Student: Which surface does this 84-residue minibinder cover on its target, a glyoxalase/bleomycin resistance/dioxygenase family protein from Actinomycetes?

The target sequence is: MSDPKPVGVTLLVLYSPQLEECWRFYQGLGLDFAAERHGQGPEHYAAVLPNGMVFELYPARPGRQTDALRLGLAVDGSTATPPLTPGRHILTDPDGRTVEVHST

The starting binder is: NNEIVYFGAGGIPMSVDILEALIRRFGVKPTNSPEENFNLLLQVLLKREKEALKKAGIDLPLSEIAAIVQARIRIEADAEKKKQ

Computed backbone of the complex, before any changes:
């Protein structure tokens, strides 16, 4: 028997009525999205982070978006759009979610 | 160093030496950063899996492809450990 495995986050899906605006916002922070569609489902965006976690953006009707949520992201601020100085930044995504960015 | 590290979102246990052996087997030169080495291994295997699935006509979500690749890394790490 081995030691207990640590818990990890492998998938995060955000639902947004402003899909393209959210795509541009998170892509500007360095997420490398690809457009996807599976079966008869809606077109959406997916990115694989360096640790293997998948971050997805899905369309939603107004009022059906992922609501109150606070995200922490480690970001290379020098390549962000617009660039971010090193340190902690509190941003708001297009749907009003708080995104705490730790810029290096 | 034989100390076990948990790599990636899936928490894959292996030593740094085993990770270096895996990345070399897939044609990538290891760096001095275990975290970067894991990302490099992940990217190579993601590319290969996507290409294989496309050739087979199988359309899977990226989240499932990433899960398959991490499960494969776990299997390869276990196999590499048995060689030692």

Tutor: It covers several strands and their neighbouring loops. The strands offer nonpolar side chains such as Val48 and Val54 alongside the acidic Glu36, while the loops present Lys5, Pro6, His38, Pro50 and Asn51. Every structure and change in binding discussed here is computed, not measured.

Student: Suppose I say that Pro61Gly in the binder would impair recognition of the target. True?

Tutor: Not true; predicted recognition stays steady. Pro61, in a binder loop, rests against target His38, whereas glycine only grazes His38 and Glu36. Binder Tyr6 gains a hydrogen bond to the backbone of target Pro4, which may offset the loss. Proline stays.

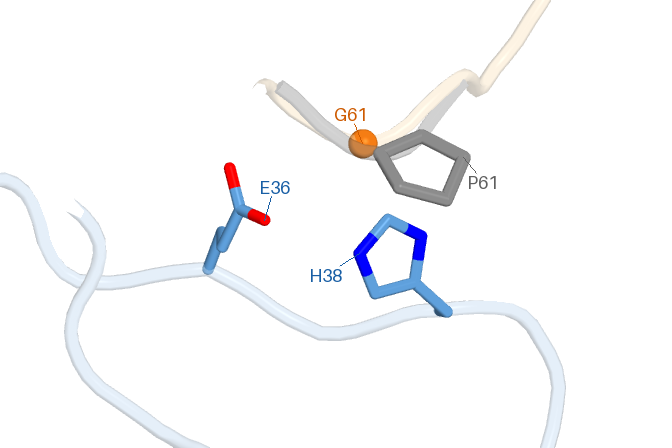
Pro61Gly, with the old side chain in gray, the new in orange, and target Glu36 and His38 in blue. Throughout, dashed lines are the polar contacts of just the one model drawn; the description keeps to bonds found in a majority of the models.

Student: Is the Leu62Phe mutant worse at binding than the starting design?

Tutor: Yes, it is predicted to be worse. Leu62, in the binder's third helix, hydrogen-bonds through its backbone to target Glu36 and lies against Ala46, Ala47 and Val48. The phenylalanine cannot be placed reliably, so poor room for its ring is only a guess.

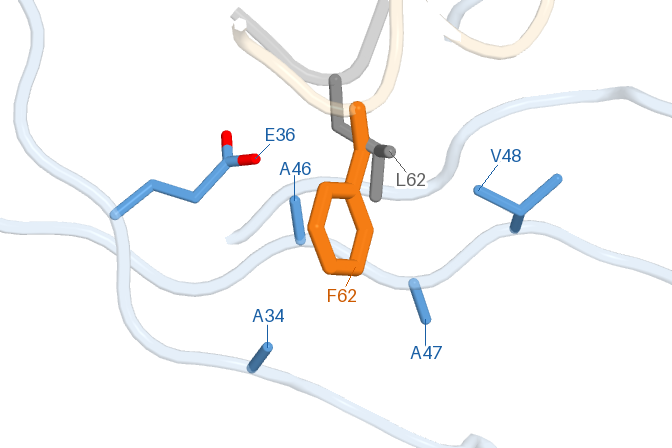
Leu62Phe with target Glu36, Ala46, Ala47 and Val48.

Student: Should I expect Arg74Ser to leave binding intact, or change it?

Tutor: Expect it to leave binding intact. Arg74, in the third helix, sits near target Lys5, another positive charge. Serine makes no lasting contact, and binder Tyr6 now meets Lys5. Relieving that repulsion apparently matters little, and the mutation is not kept.

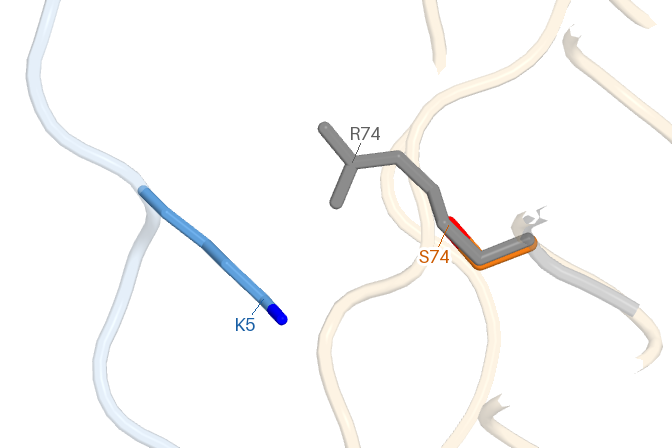
Arg74Ser with target Lys5.

Student: Does Ala9Asn compromise recognition of the target?

Tutor: Yes, modelled recognition suffers. Ala9, in a binder loop, nestles against target Thr10, Asn51 and Met53, sharing a backbone-to-backbone hydrogen bond with Asn51. Asparagine keeps that bond and adds one to the backbone of target Val9, but loses Met53, while binder Tyr6 leaves target Pro6. The larger, polar group may unsettle a close fit.

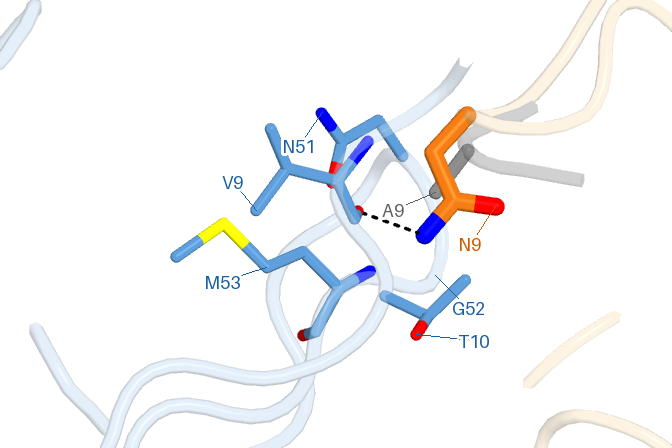
Ala9Asn with target Val9, Thr10, Asn51, Gly52 and Met53.

Student: Leu62Ala would impair recognition. Is that true?

Tutor: No, recognition is predicted to improve, making this the best design so far. Alanine keeps the backbone bond to target Glu36 but gives up leucine's packing. Elsewhere, binder Tyr6 meets target Lys5, the backbone of binder Gly10 hydrogen-bonds to that lysine, and binder Leu42 reaches target Asn51. Binder Arg74 is also no longer near Lys5. A smaller side chain may let the whole binder settle better.

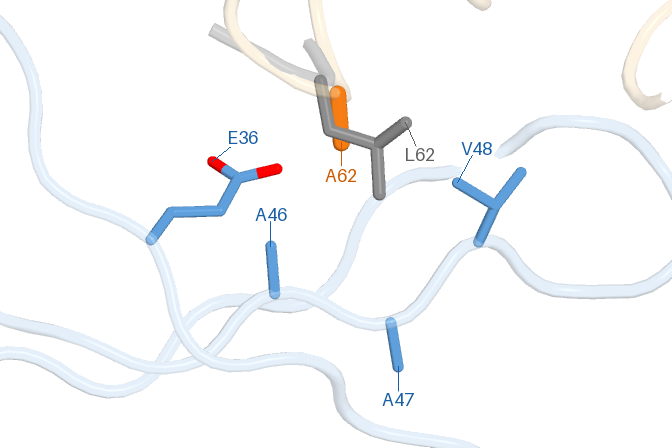
Leu62Ala with target Glu36, Ala46, Ala47 and Val48.

Student: Does Ala62Val bind less well than the best design so far?

Tutor: No, the two are computed to be equivalent. Valine retains the backbone bond and adds packing against target Glu36 and Val48, but binder Arg74 is again close to target Lys5. These effects may cancel, and alanine stays.

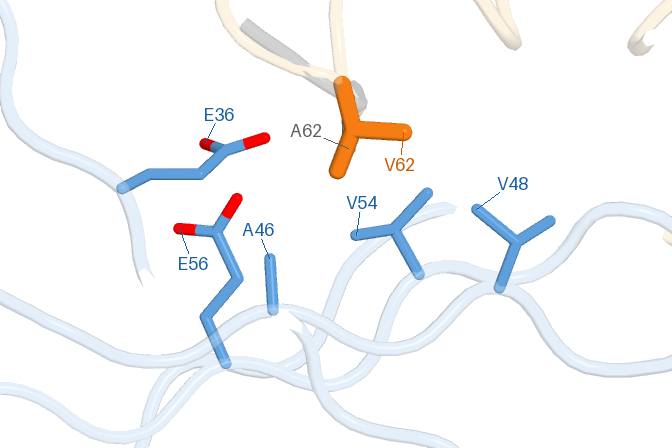
Ala62Val with target Glu36, Ala46 and Val48.

Student: Would Ala9Val preserve binding, or alter it?

Tutor: Alter it, for the worse, in the prediction. Valine keeps alanine's contacts and backbone bond, and also touches target Gly8, Val9 and Gly52. More contact need not mean a better fit: as with asparagine, the side chain may be too bulky for this loop position.

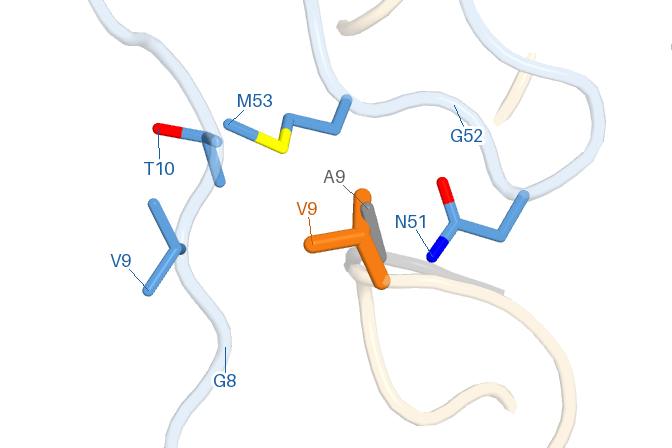
Ala9Val with target Gly8, Val9, Thr10, Asn51, Gly52 and Met53.

Student: Is recognition compromised by Ala62Gly?

Tutor: Yes, predicted recognition declines. The backbone bond to target Glu36 survives, so the contacts do not explain it. Glycine's flexibility may destabilize the third helix, where alanine would favor a helical shape.

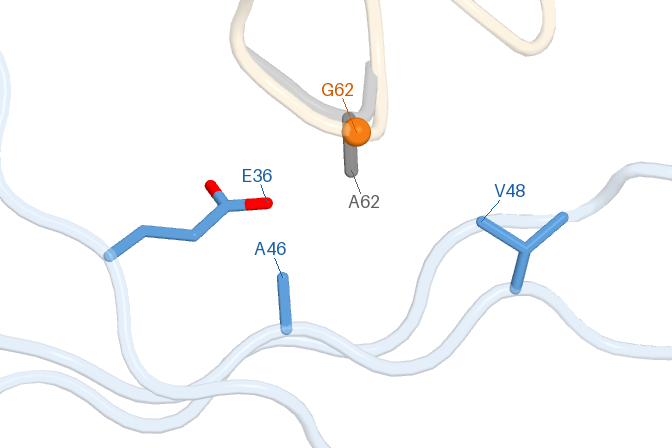
Ala62Gly with target Glu36, Ala46 and Val48.

Student: True or false: Ser63Arg would impair recognition?

Tutor: False; modelled recognition improves, and Arg63 joins Ala62 in the best design so far. Serine, in the third helix, touches only target Val54. Arginine keeps that contact, reaches target Leu11 and forms a salt bridge with Glu56. Its long hydrocarbon stem and positive tip seem well matched to a nonpolar patch beside an acid.

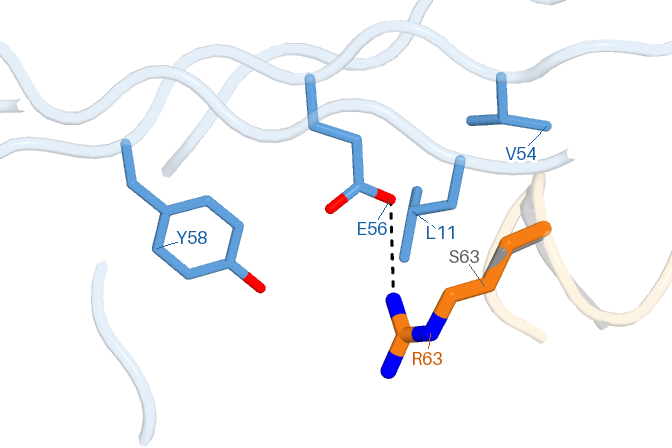
Ser63Arg with target Leu11, Val54, Glu56 and Tyr58.

Student: Is Asp59Thr a weaker binder than the best design so far?

Tutor: No, its predicted binding is about equal. Asp59, in a binder loop, only brushes target Arg37 and His38, and threonine has no persistent contact. There seems to be little to lose here. Aspartate remains.

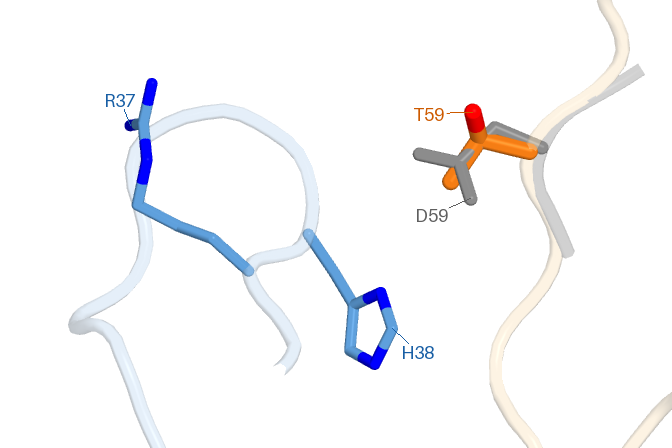
Asp59Thr with target Arg37 and His38.

Student: Should I expect binding to hold or shift with Ala9Pro?

Tutor: Expect a shift for the worse. Like alanine in this design, proline lies against target Thr10, Asn51, Gly52 and Met53, but the backbone bond to Asn51 disappears. Proline has no amide hydrogen to donate and restricts the loop's shape, either of which could account for the loss.

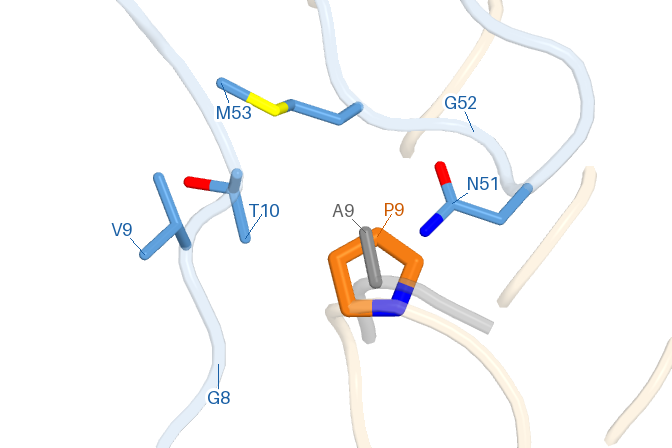
Ala9Pro with target Thr10, Asn51, Gly52 and Met53.

Student: Does Leu42Arg harm recognition?

Tutor: Yes, predicted recognition falls sharply. Leu42, in the binder's second helix, leans on target Asn51. Arginine touches target Pro50, Asn51 and Gly52 and hydrogen-bonds to the backbones of Leu49 and Pro50. Those gains do not explain the drop; perhaps partly burying a charge costs more than the bonds repay.

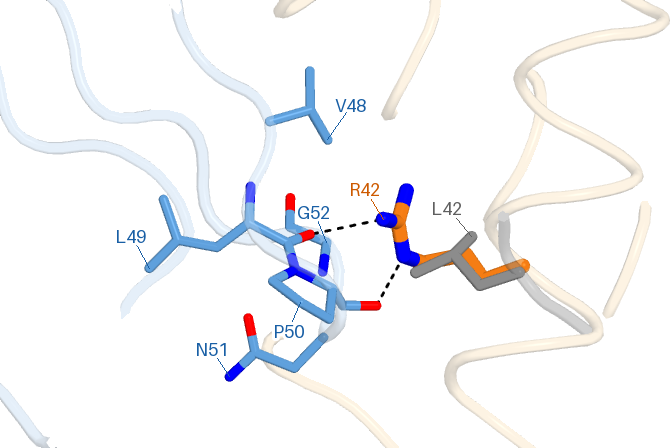
Leu42Arg with target Leu49, Pro50, Asn51 and Gly52.

Student: Say I claim that Pro61Phe would impair recognition. Does that hold?

Tutor: It does not; computed recognition stays level. Phenylalanine keeps proline's contact with target His38 and extends to His44, while binder Asp59 gains a hydrogen bond to His38. With glycine also neutral earlier, this loop position appears tolerant of size. Proline is retained.

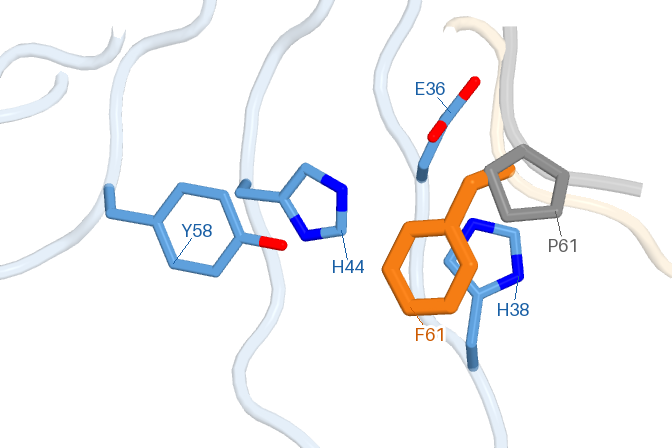
Pro61Phe with target Glu36, His38, His44 and Tyr58.

Student: Is the Ala62Pro mutant worse at binding than the best design so far?

Tutor: Yes, it is predicted to be far worse. Proline presses against target Glu36 and Ala46 but loses the backbone hydrogen bond to Glu36. Leucine, alanine, valine and glycine all make that bond, which suggests that their backbone amide hydrogen is an important anchor.

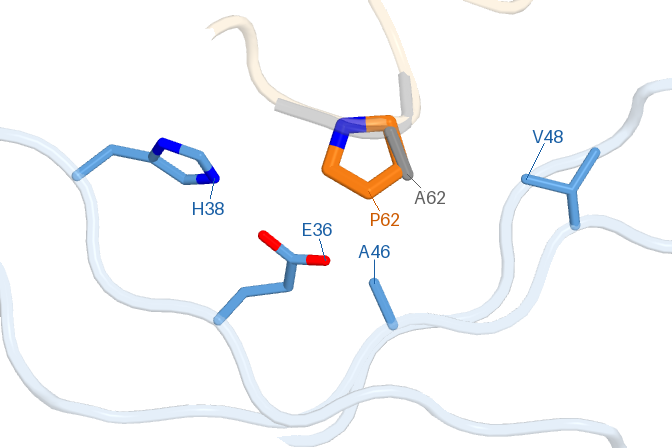
Ala62Pro with target Glu36, His38, Ala46 and Val48.

Student: Will Ala66Val leave binding as it is, or change it?

Tutor: Change it, for the better, by the prediction, so Val66 enters the best design so far. Ala66, in the third helix, scarcely reaches target Val48, Gly52 and Val54. Valine sits against Val48 and Gly52, its extra methyl groups probably filling a gap over this nonpolar surface.

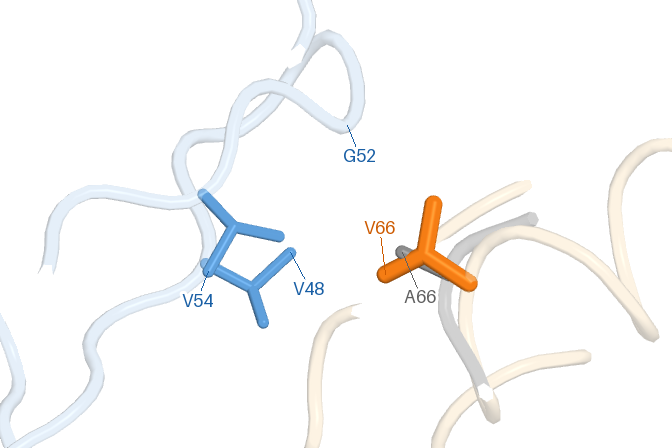
Ala66Val with target Val48, Gly52 and Val54.

Student: Does Ala71Gly compromise recognition?

Tutor: No, modelled recognition is unaffected. Neither residue makes a stable contact with the target from this part of the third helix, and alanine stays.

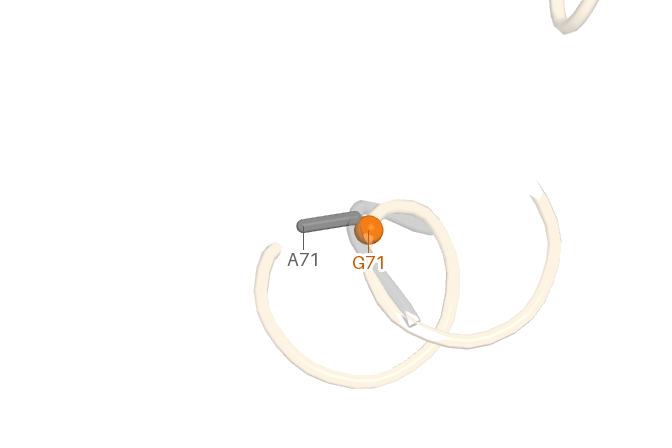
Ala71Gly, with no target residue near enough to be drawn.

Student: Leu42Pro would impair recognition. True?

Tutor: True, and the predicted loss is large. Proline gives up leucine's contact with target Asn51. Binder Ala9 also stops packing against Asn51, while binder Tyr6 and Gly10 release target Lys5, which again has binder Arg74 nearby. Binder Leu46 does gain target Val48. Such scattered changes suggest that proline distorts the second helix and shifts the interface.

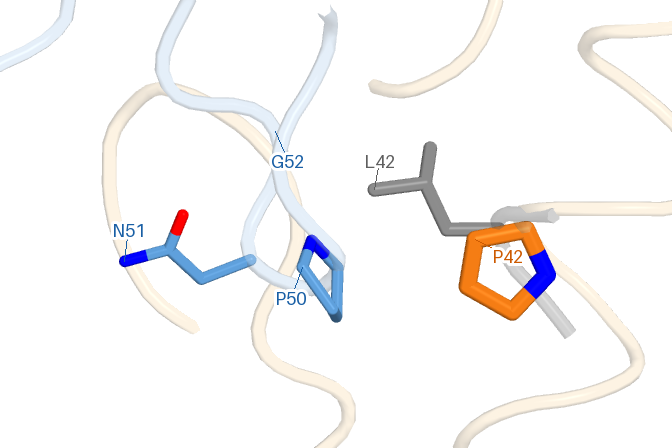
Leu42Pro with target Pro50, Asn51 and Gly52.

Student: Is Gly11Phe poorer at binding than the best design so far?

Tutor: Yes, its computed binding is weaker. Gly11, in the binder's second strand, just skims target Lys5. Phenylalanine lies along target Pro6, Val7 and Gly8, but Lys5 loses both its packing with binder Tyr6 and its hydrogen bond with binder Gly10. The ring may push this target segment out of position.

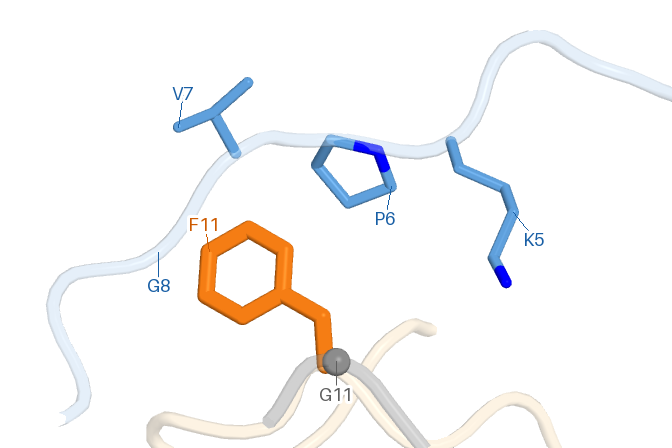
Gly11Phe with target Lys5, Pro6, Val7 and Gly8.

Student: Which design comes out best overall?

Tutor: The one carrying Leu62Ala + Ser63Arg + Ala66Val. It is predicted to bind far better than the start, with a confidently modelled interface.

Its sequence is: NNEIVYFGAGGIPMSVDILEALIRRFGVKPTNSPEENFNLLLQVLLKREKEALKKAGIDLPAREIVAIVQARIRIEADAEKKKQ

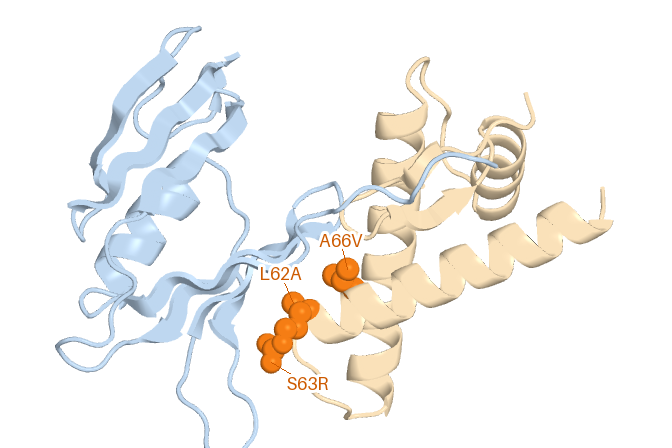
The whole final complex, with the target in pale blue, the binder in pale orange, and side chains that differ from the start as orange spheres.

Student: So what does this target want from a binder?

Tutor: On the binder's third helix, the predictions favor a compact residue at 62, alanine or valine, whose backbone can bond to target Glu36. They favor arginine at 63, spanning target Leu11 and Val54 to pair with Glu56, and a modest nonpolar side chain, valine, at 66 against target Val48 and Gly52.

Around target Asn51, they favor keeping the binder's small Ala9, with its backbone bond, and nonpolar Leu42. Glycine at 11 appears to leave room for binder Tyr6 and Gly10 to hold target Lys5. Binder Asn39 and Gln43 also meet the target around Pro50, though no mutant tests them, while the substitutions at 59, 61, 71 and 74 make little difference.

The predictions argue against proline at 9, 42 or 62, larger residues at 9 or 11, arginine at 42, and glycine or phenylalanine at 62. Overall, they favor adding bulk where a gap seems to remain, while preserving the backbone hydrogen bonds.